The target is a STAS domain from Oxalobacteraceae: MSFTPTSVFTHENATQQLAAGLAAIDAGQSAFAFNQTNSIDSSAVACMLAWQRHAQQRGVKLEFQQLPINLTNLIALYGVAEFL

The starting antibody Fv, with each chain numbered sequentially: VH: DVQLQESGPSLVKPSQTLSLTCSVTGDSIRFGDYSWIRKFPGNRLEYMGYVFGDGAAYYNPSLKSRISITRDTSKNQYYLDLNSVTTEDTATYYCANLPGEYWGQGTLVTVSA VL: DIVLTQSPATLSVTPGNSVSLSCRASQSVSNYLHWYQQKSHESPRLLIKAASELVSGIPSRFSGSGSGTDFTLSINSVETEDFGMYFCQQVKRSPKTFGGGTKLEIK

All structures and binding effects here are computed predictions, and none has been measured.

Heavy-chain Leu98, in CDR-H3, rests against target Tyr78. With Leu98Arg, would you expect a stronger or weaker binder? Weaker, by prediction, so the starting design remains the reference. The variant cannot be placed confidently, but a long, charged side chain may fit poorly beside that ring.

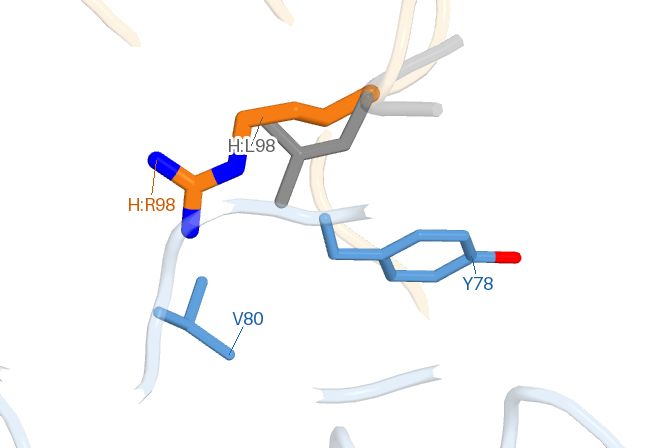
Heavy-chain Leu98Arg near target Tyr78 and Val80, with old side chains gray, new ones orange and target residues blue in all close-ups. These views use one predicted model apiece and draw its polar contacts as dashes; a bond that most other predictions lack is treated as absent in the text.

Heavy-chain Arg30 (CDR-H1) grazes target Thr15, while Phe52 (CDR-H2) lies against target Leu49, Arg53 and Phe83. Would Arg30Tyr + Phe52Met hurt binding? Yes, it is predicted to. No reliable pose emerges, and neither swap can be singled out.

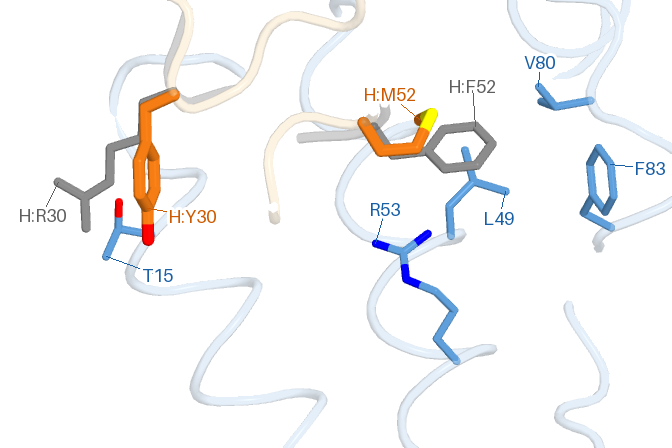
Heavy-chain Arg30Tyr + Phe52Met with target Thr15, Leu49, Arg53, Val80 and Phe83.

What follows from heavy-chain Asp27Met + Phe52Leu, where CDR-H1's Asp27 only brushes target His11 and Phe52 sits as before? Probably weaker engagement. The modelled arrangement is too uncertain to show why.

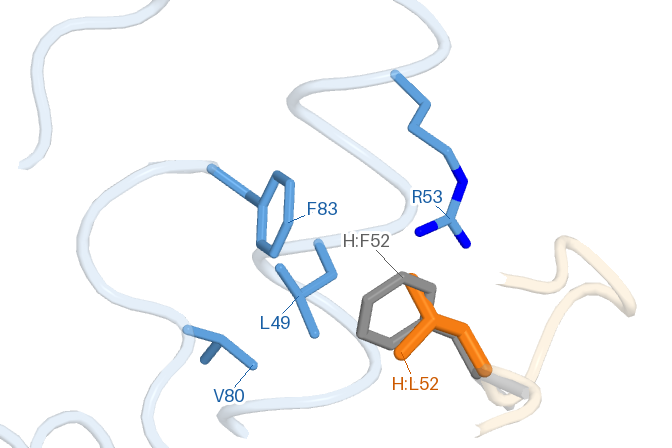
Heavy-chain Phe52Leu with target Leu49, Arg53, Val80 and Phe83.

Light-chain Arg93, in CDR-L3, just reaches target Glu82. Does heavy-chain Phe52Tyr + light-chain Arg93Leu make a stronger or weaker binder? The prediction is weaker, with no dependable pose. Removing a positive charge near Glu82 could matter, as could the added hydroxyl.

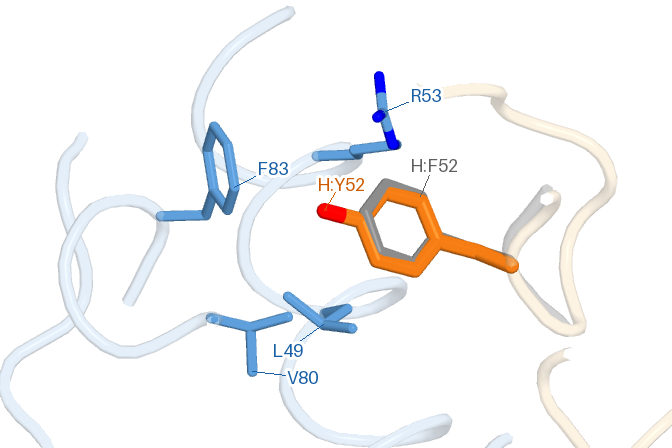
Heavy-chain Phe52Tyr with target Leu49, Arg53, Val80 and Phe83.

Heavy-chain Asp54, in CDR-H2, touches target Ala50 and forms a salt bridge with target Arg53. Would heavy-chain Arg30Gln + Phe52Arg + Asp54Tyr hurt the grip? Yes, it is expected to. The placement is uncertain, but trading away that acid while adding a positive charge near Arg53 is a plausible cost.

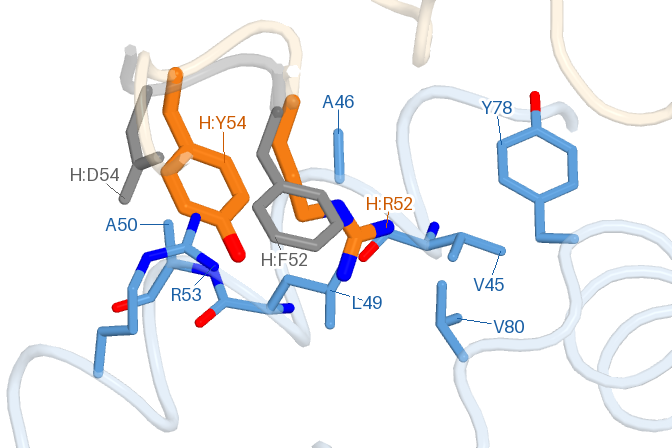
Heavy-chain Phe52Arg + Asp54Tyr, laid onto the earlier design's pose, with target Val45, Ala46, Leu49, Ala50, Arg53, Tyr78 and Val80.

Light-chain Val91, in CDR-L3, sits against target Gly79. What should Val91Ile do to engagement? Probably nothing much, and the reference stays. Isoleucine also reaches target Leu77, and heavy-chain Phe31 picks up target Cys47, but extra contact brings no clear predicted gain.

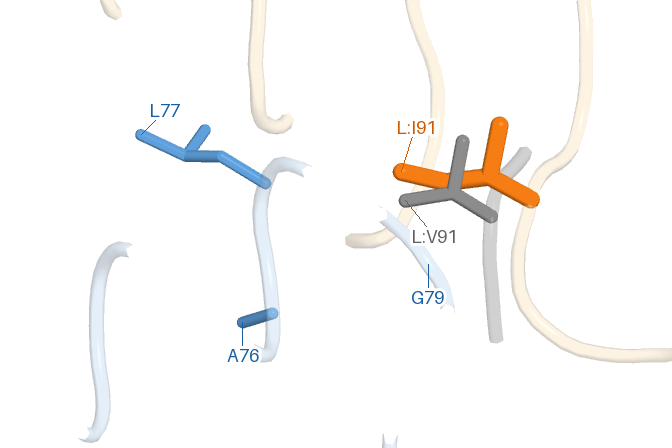
Light-chain Val91Ile with target Ala76, Leu77 and Gly79.

Light-chain Lys49, a framework residue, leans on target Leu77. Is the binder stronger or weaker with Lys49Val? Stronger, by prediction, and this becomes the reference. Valine keeps the contact, and a short, uncharged side chain likely suits the nonpolar leucine better than lysine does.

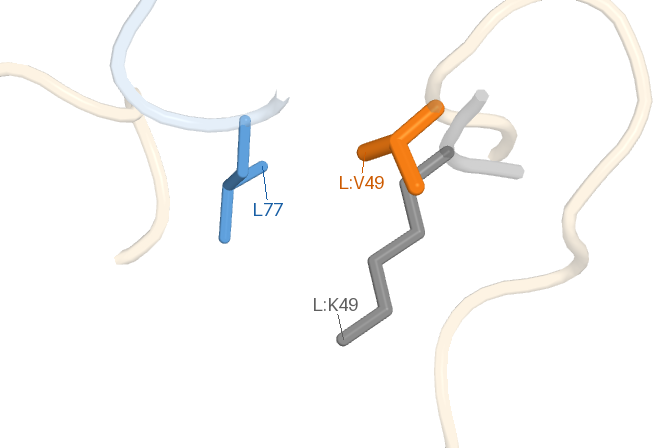
Light-chain Lys49Val with target Leu77.

Light-chain Lys92, in CDR-L3, only skims target Glu82. Would Lys92Arg hurt binding? No real effect is predicted, and the swap is not kept. Arginine offers the same charge and the same marginal contact.

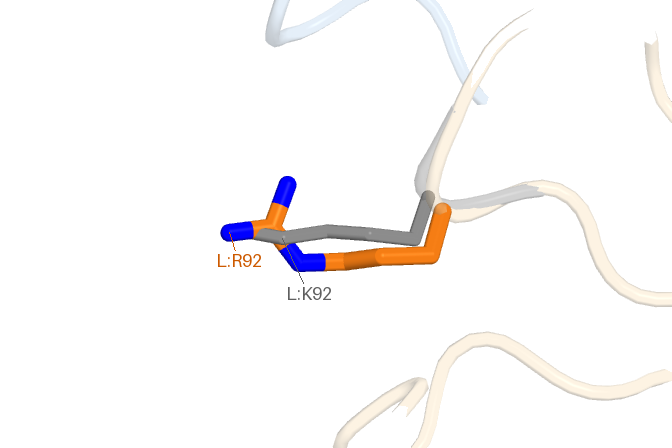
Light-chain Lys92Arg, with no target residue close enough to be drawn.

Heavy-chain Pro99, in CDR-H3, nestles against target Leu77 and Tyr78, while Phe52 still meets target Leu49, Arg53 and Phe83. How should Phe52Tyr + Pro99Val affect engagement? It is probably much weaker, and no trustworthy pose results. Branched valine may crowd this spot, though tyrosine also appeared in an earlier setback.

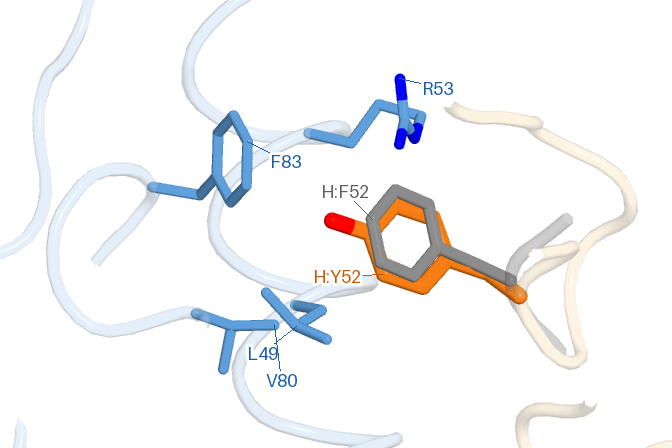
Heavy-chain Phe52Tyr beside target Leu49, Arg53, Val80 and Phe83.

Heavy-chain Phe31, in CDR-H1, now touches target Ala14, Thr15 and Ser43. Would you call Phe31Trp + Pro99Ala stronger or weaker? Stronger in the model, and both swaps enter the reference. Tryptophan extends the contact to target His11, Leu18 and Cys47, while alanine retains Leu77 and Tyr78. The broader ring plausibly fills this surface better, although this trial cannot divide the credit.

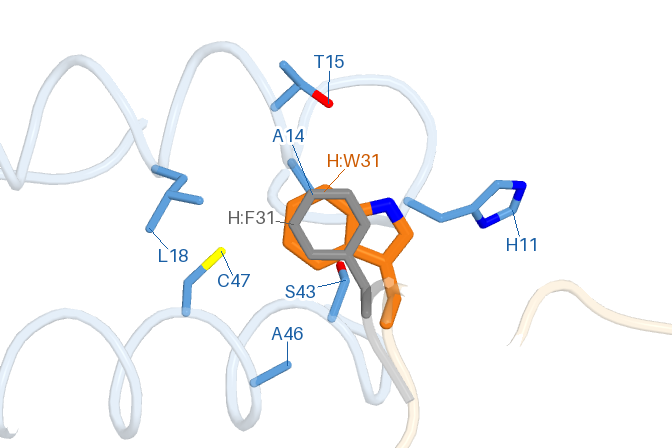
Heavy-chain Phe31Trp with target His11, Ala14, Thr15, Leu18, Ser43, Ala46 and Cys47.

In CDR-H1, heavy-chain Gly32 has no steady contact and Asp33 grazes target Leu49 and Tyr78, the tyrosine that Leu98 also touches. Would heavy-chain Gly32Asp + Asp33Leu + Leu98Ala hurt binding? No, it is predicted to help, and all three carry forward.

Asp32 touches and hydrogen-bonds to target Tyr78, Leu33 settles against target Ala46, Leu49 and Tyr78, and Ala98 keeps its contact. Heavy-chain Trp31 gains a backbone-to-backbone hydrogen bond with target Ser43. Meanwhile, heavy-chain Tyr50 and Phe52 lose target Phe83, and Asp54 loses target Ala50. Together, the swaps seem to match Tyr78's chemistry, with nonpolar neighbors for its ring and an acid for its hydroxyl.

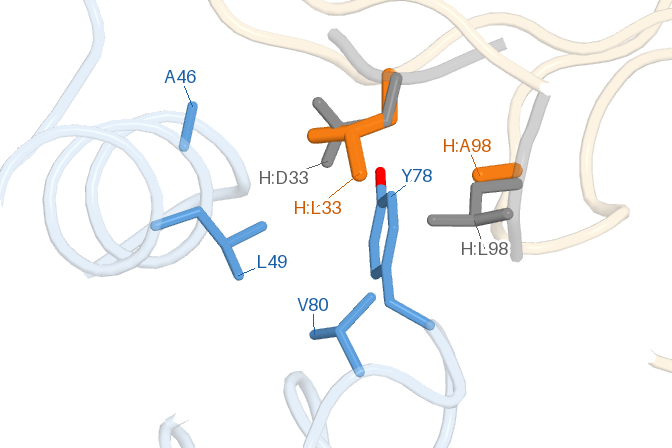
Heavy-chain Asp33Leu + Leu98Ala with target Ala46, Leu49, Tyr78 and Val80.

Heavy-chain Trp31 spans target His11, Ala14, Thr15, Leu18, Ser43 and Cys47, and its backbone hydrogen-bonds to target Ser42 and Ser43. What would Trp31Phe do to engagement? Probably weaken it, so tryptophan stays. Phenylalanine keeps the backbone bonds but lets go of Thr15, Leu18 and Cys47. Heavy-chain Arg30 gains a hydrogen bond to Thr15, which apparently cannot replace the larger ring's coverage.

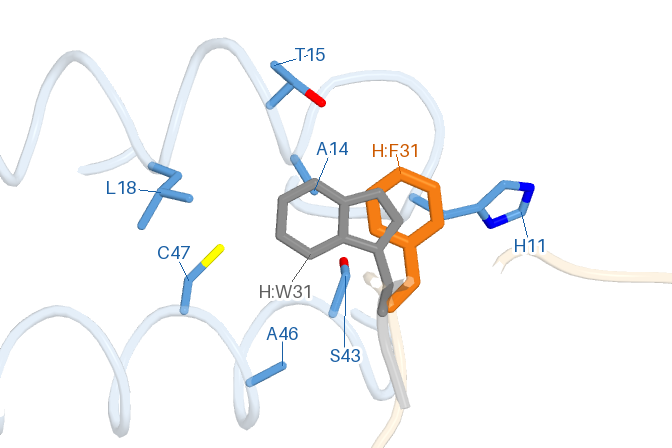
Heavy-chain Trp31Phe with target His11, Ala14, Thr15, Leu18, Ser43, Ala46 and Cys47.

Heavy-chain Ala99 lies against target Leu77 and Tyr78. Does Ala99Leu give a stronger or weaker binder? A weaker one is predicted. Leucine touches the same residues, but light-chain Ser94 loses its backbone hydrogen bond to target Glu82. The added bulk may nudge the partners out of alignment.

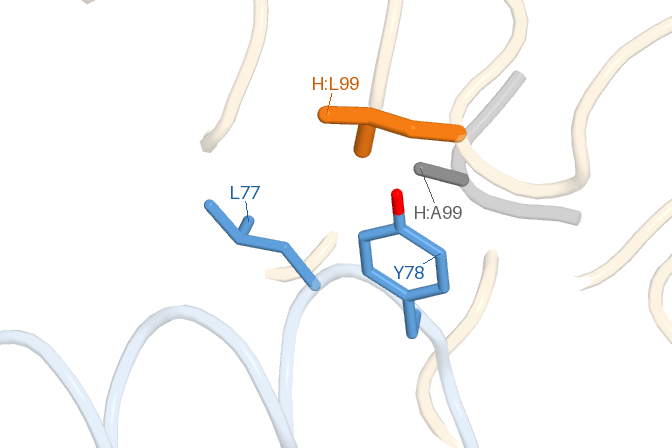
Heavy-chain Ala99Leu with target Leu77 and Tyr78.

Heavy-chain Phe52 still contacts target Leu49 and Arg53. Would Phe52Ser hurt binding? No, the model expects it to help, and the reference takes the swap. Serine scarcely reaches Arg53, so the contacts do not explain the gain. Perhaps the ring is dispensable now that heavy-chain Leu33 covers Leu49. Earlier replacements here were all larger than serine, accompanied by other swaps and made before Leu33 arrived.

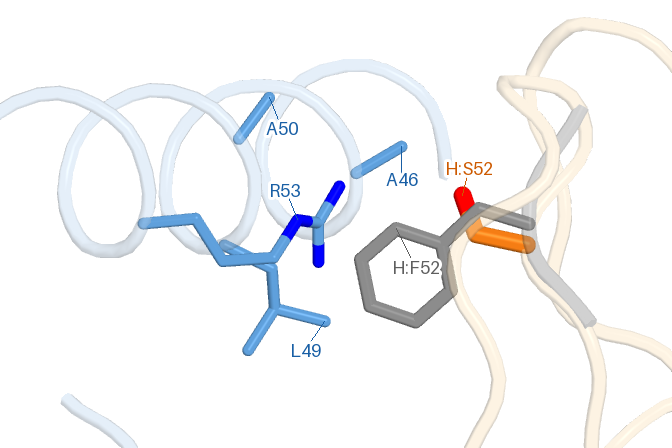
Heavy-chain Phe52Ser with target Ala46, Leu49, Ala50 and Arg53.

Light-chain Val49 rests on target Leu77. What is the consequence of Val49Thr for engagement? Probably no change, so valine remains. Similarly shaped threonine keeps the contact, suggesting that a short, uncharged side chain here need not be strictly nonpolar.

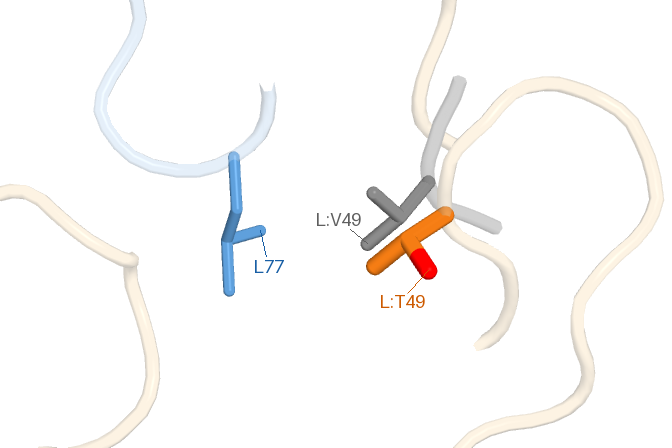
Light-chain Val49Thr with target Leu77.

Heavy-chain Leu33 meets target Ala46, Leu49 and Tyr78, and Ala98 adjoins Tyr78 too. Light-chain Tyr32, in CDR-L1, covers target Ala76 and Ala81. Is heavy-chain Leu33Gly + Ala98Tyr + light-chain Tyr32His stronger or weaker? Far weaker, by prediction, with no credible pose. Glycine may leave a hollow and tyrosine may crowd Tyr78, but no swap can be blamed alone.

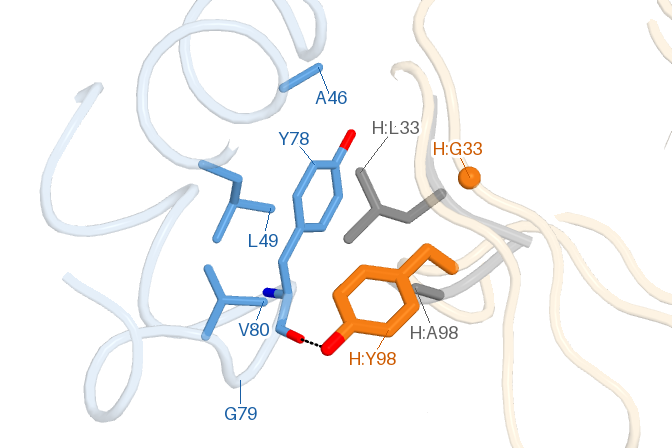
Heavy-chain Leu33Gly + Ala98Tyr with target Ala46, Leu49, Tyr78, Gly79 and Val80.

Heavy-chain Arg30 now brushes target Leu18, and Trp31 holds its broad patch. Would Arg30Tyr + Trp31Tyr hurt binding? Yes, it is predicted to hurt badly. Tyr30 only grazes target Thr15 and Leu18. Tyr31 keeps target His11, Ser43 and the bond to Ser42, but loses Ala14, Thr15, Leu18, Cys47 and the backbone bond with Ser43. As with phenylalanine, reduced coverage is a likely cause, though Tyr30 may contribute.

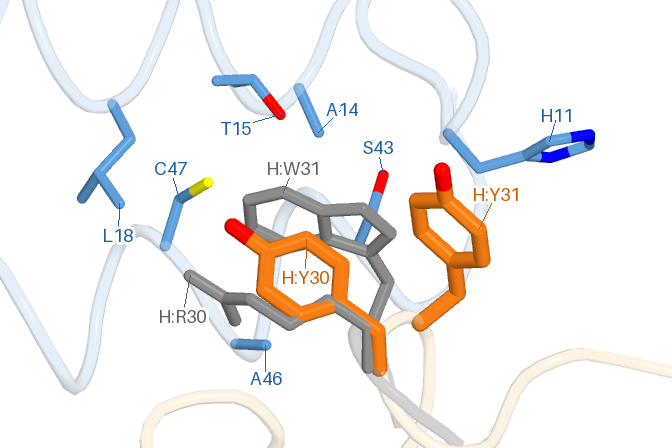
Heavy-chain Arg30Tyr + Trp31Tyr with target His11, Ala14, Thr15, Leu18, Ser43, Ala46 and Cys47.

Heavy-chain Tyr58, in CDR-H2, lies against target Phe83, and light-chain Val49 against target Leu77. What should heavy-chain Tyr58Asn + light-chain Val49Ala do to engagement? Probably strengthen it, and both swaps are kept. Each smaller residue makes only glancing contact with its neighbor, so the contacts offer no explanation.

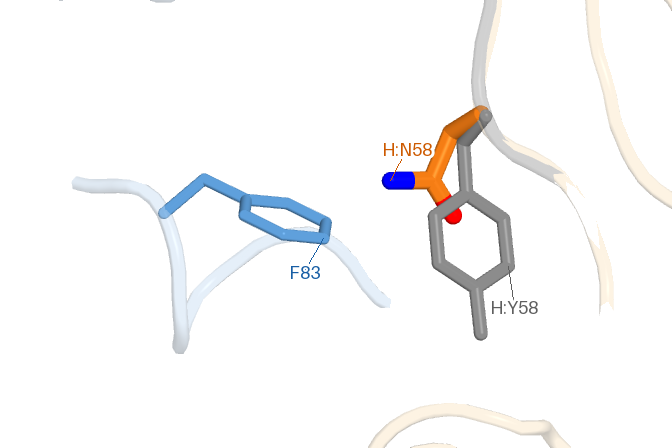
Heavy-chain Tyr58Asn with target Phe83.

Which design is best overall? This last reference, predicted to bind far better than the start and modelled with a confident interface: VH: DVQLQESGPSLVKPSQTLSLTCSVTGDSIRWDLYSWIRKFPGNRLEYMGYVSGDGAANYNPSLKSRISITRDTSKNQYYLDLNSVTTEDTATYYCANAAGEYWGQGTLVTVSA VL: DIVLTQSPATLSVTPGNSVSLSCRASQSVSNYLHWYQQKSHESPRLLIAAASELVSGIPSRFSGSGSGTDFTLSINSVETEDFGMYFCQQVKRSPKTFGGGTKLEIK

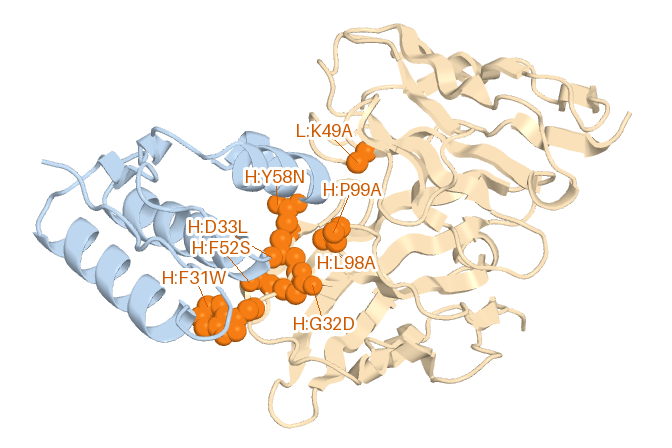
The final complex, with the target pale blue, the binder pale orange and side chains that differ from the start as orange spheres.

What does this target want from a binder? The predictions favor tryptophan at heavy-chain 31, spread across the target's surface from His11 and Leu18 to Ser43 and Cys47. Around target Tyr78, they favor the combination of hydrogen-bonding heavy-chain Asp32, nonpolar Leu33, and small Ala98 and Ala99. They also prefer serine to phenylalanine at heavy-chain 52 in this setting, and a short, uncharged residue at light-chain 49.

The favored design retains heavy-chain Asp54's salt bridge to target Arg53, with heavy-chain Ala56 alongside. Light-chain His34 and Lys96 hydrogen-bond to the backbone of target Leu77 and Tyr78 respectively, and light-chain Ser94 bonds to target Glu82. Light-chain Tyr32 covers target Ala76 and Ala81, while Val91 meets target Gly79. None of these retained contacts was removed by a lone swap at its position, so their individual worth is uncertain.

The predictions discourage smaller rings at heavy-chain 31, arginine at heavy-chain 98, added bulk at heavy-chain 99 and lysine at light-chain 49. They favor close fit around target Tyr78 and broad coverage by the tryptophan, while extra contact elsewhere does not reliably help.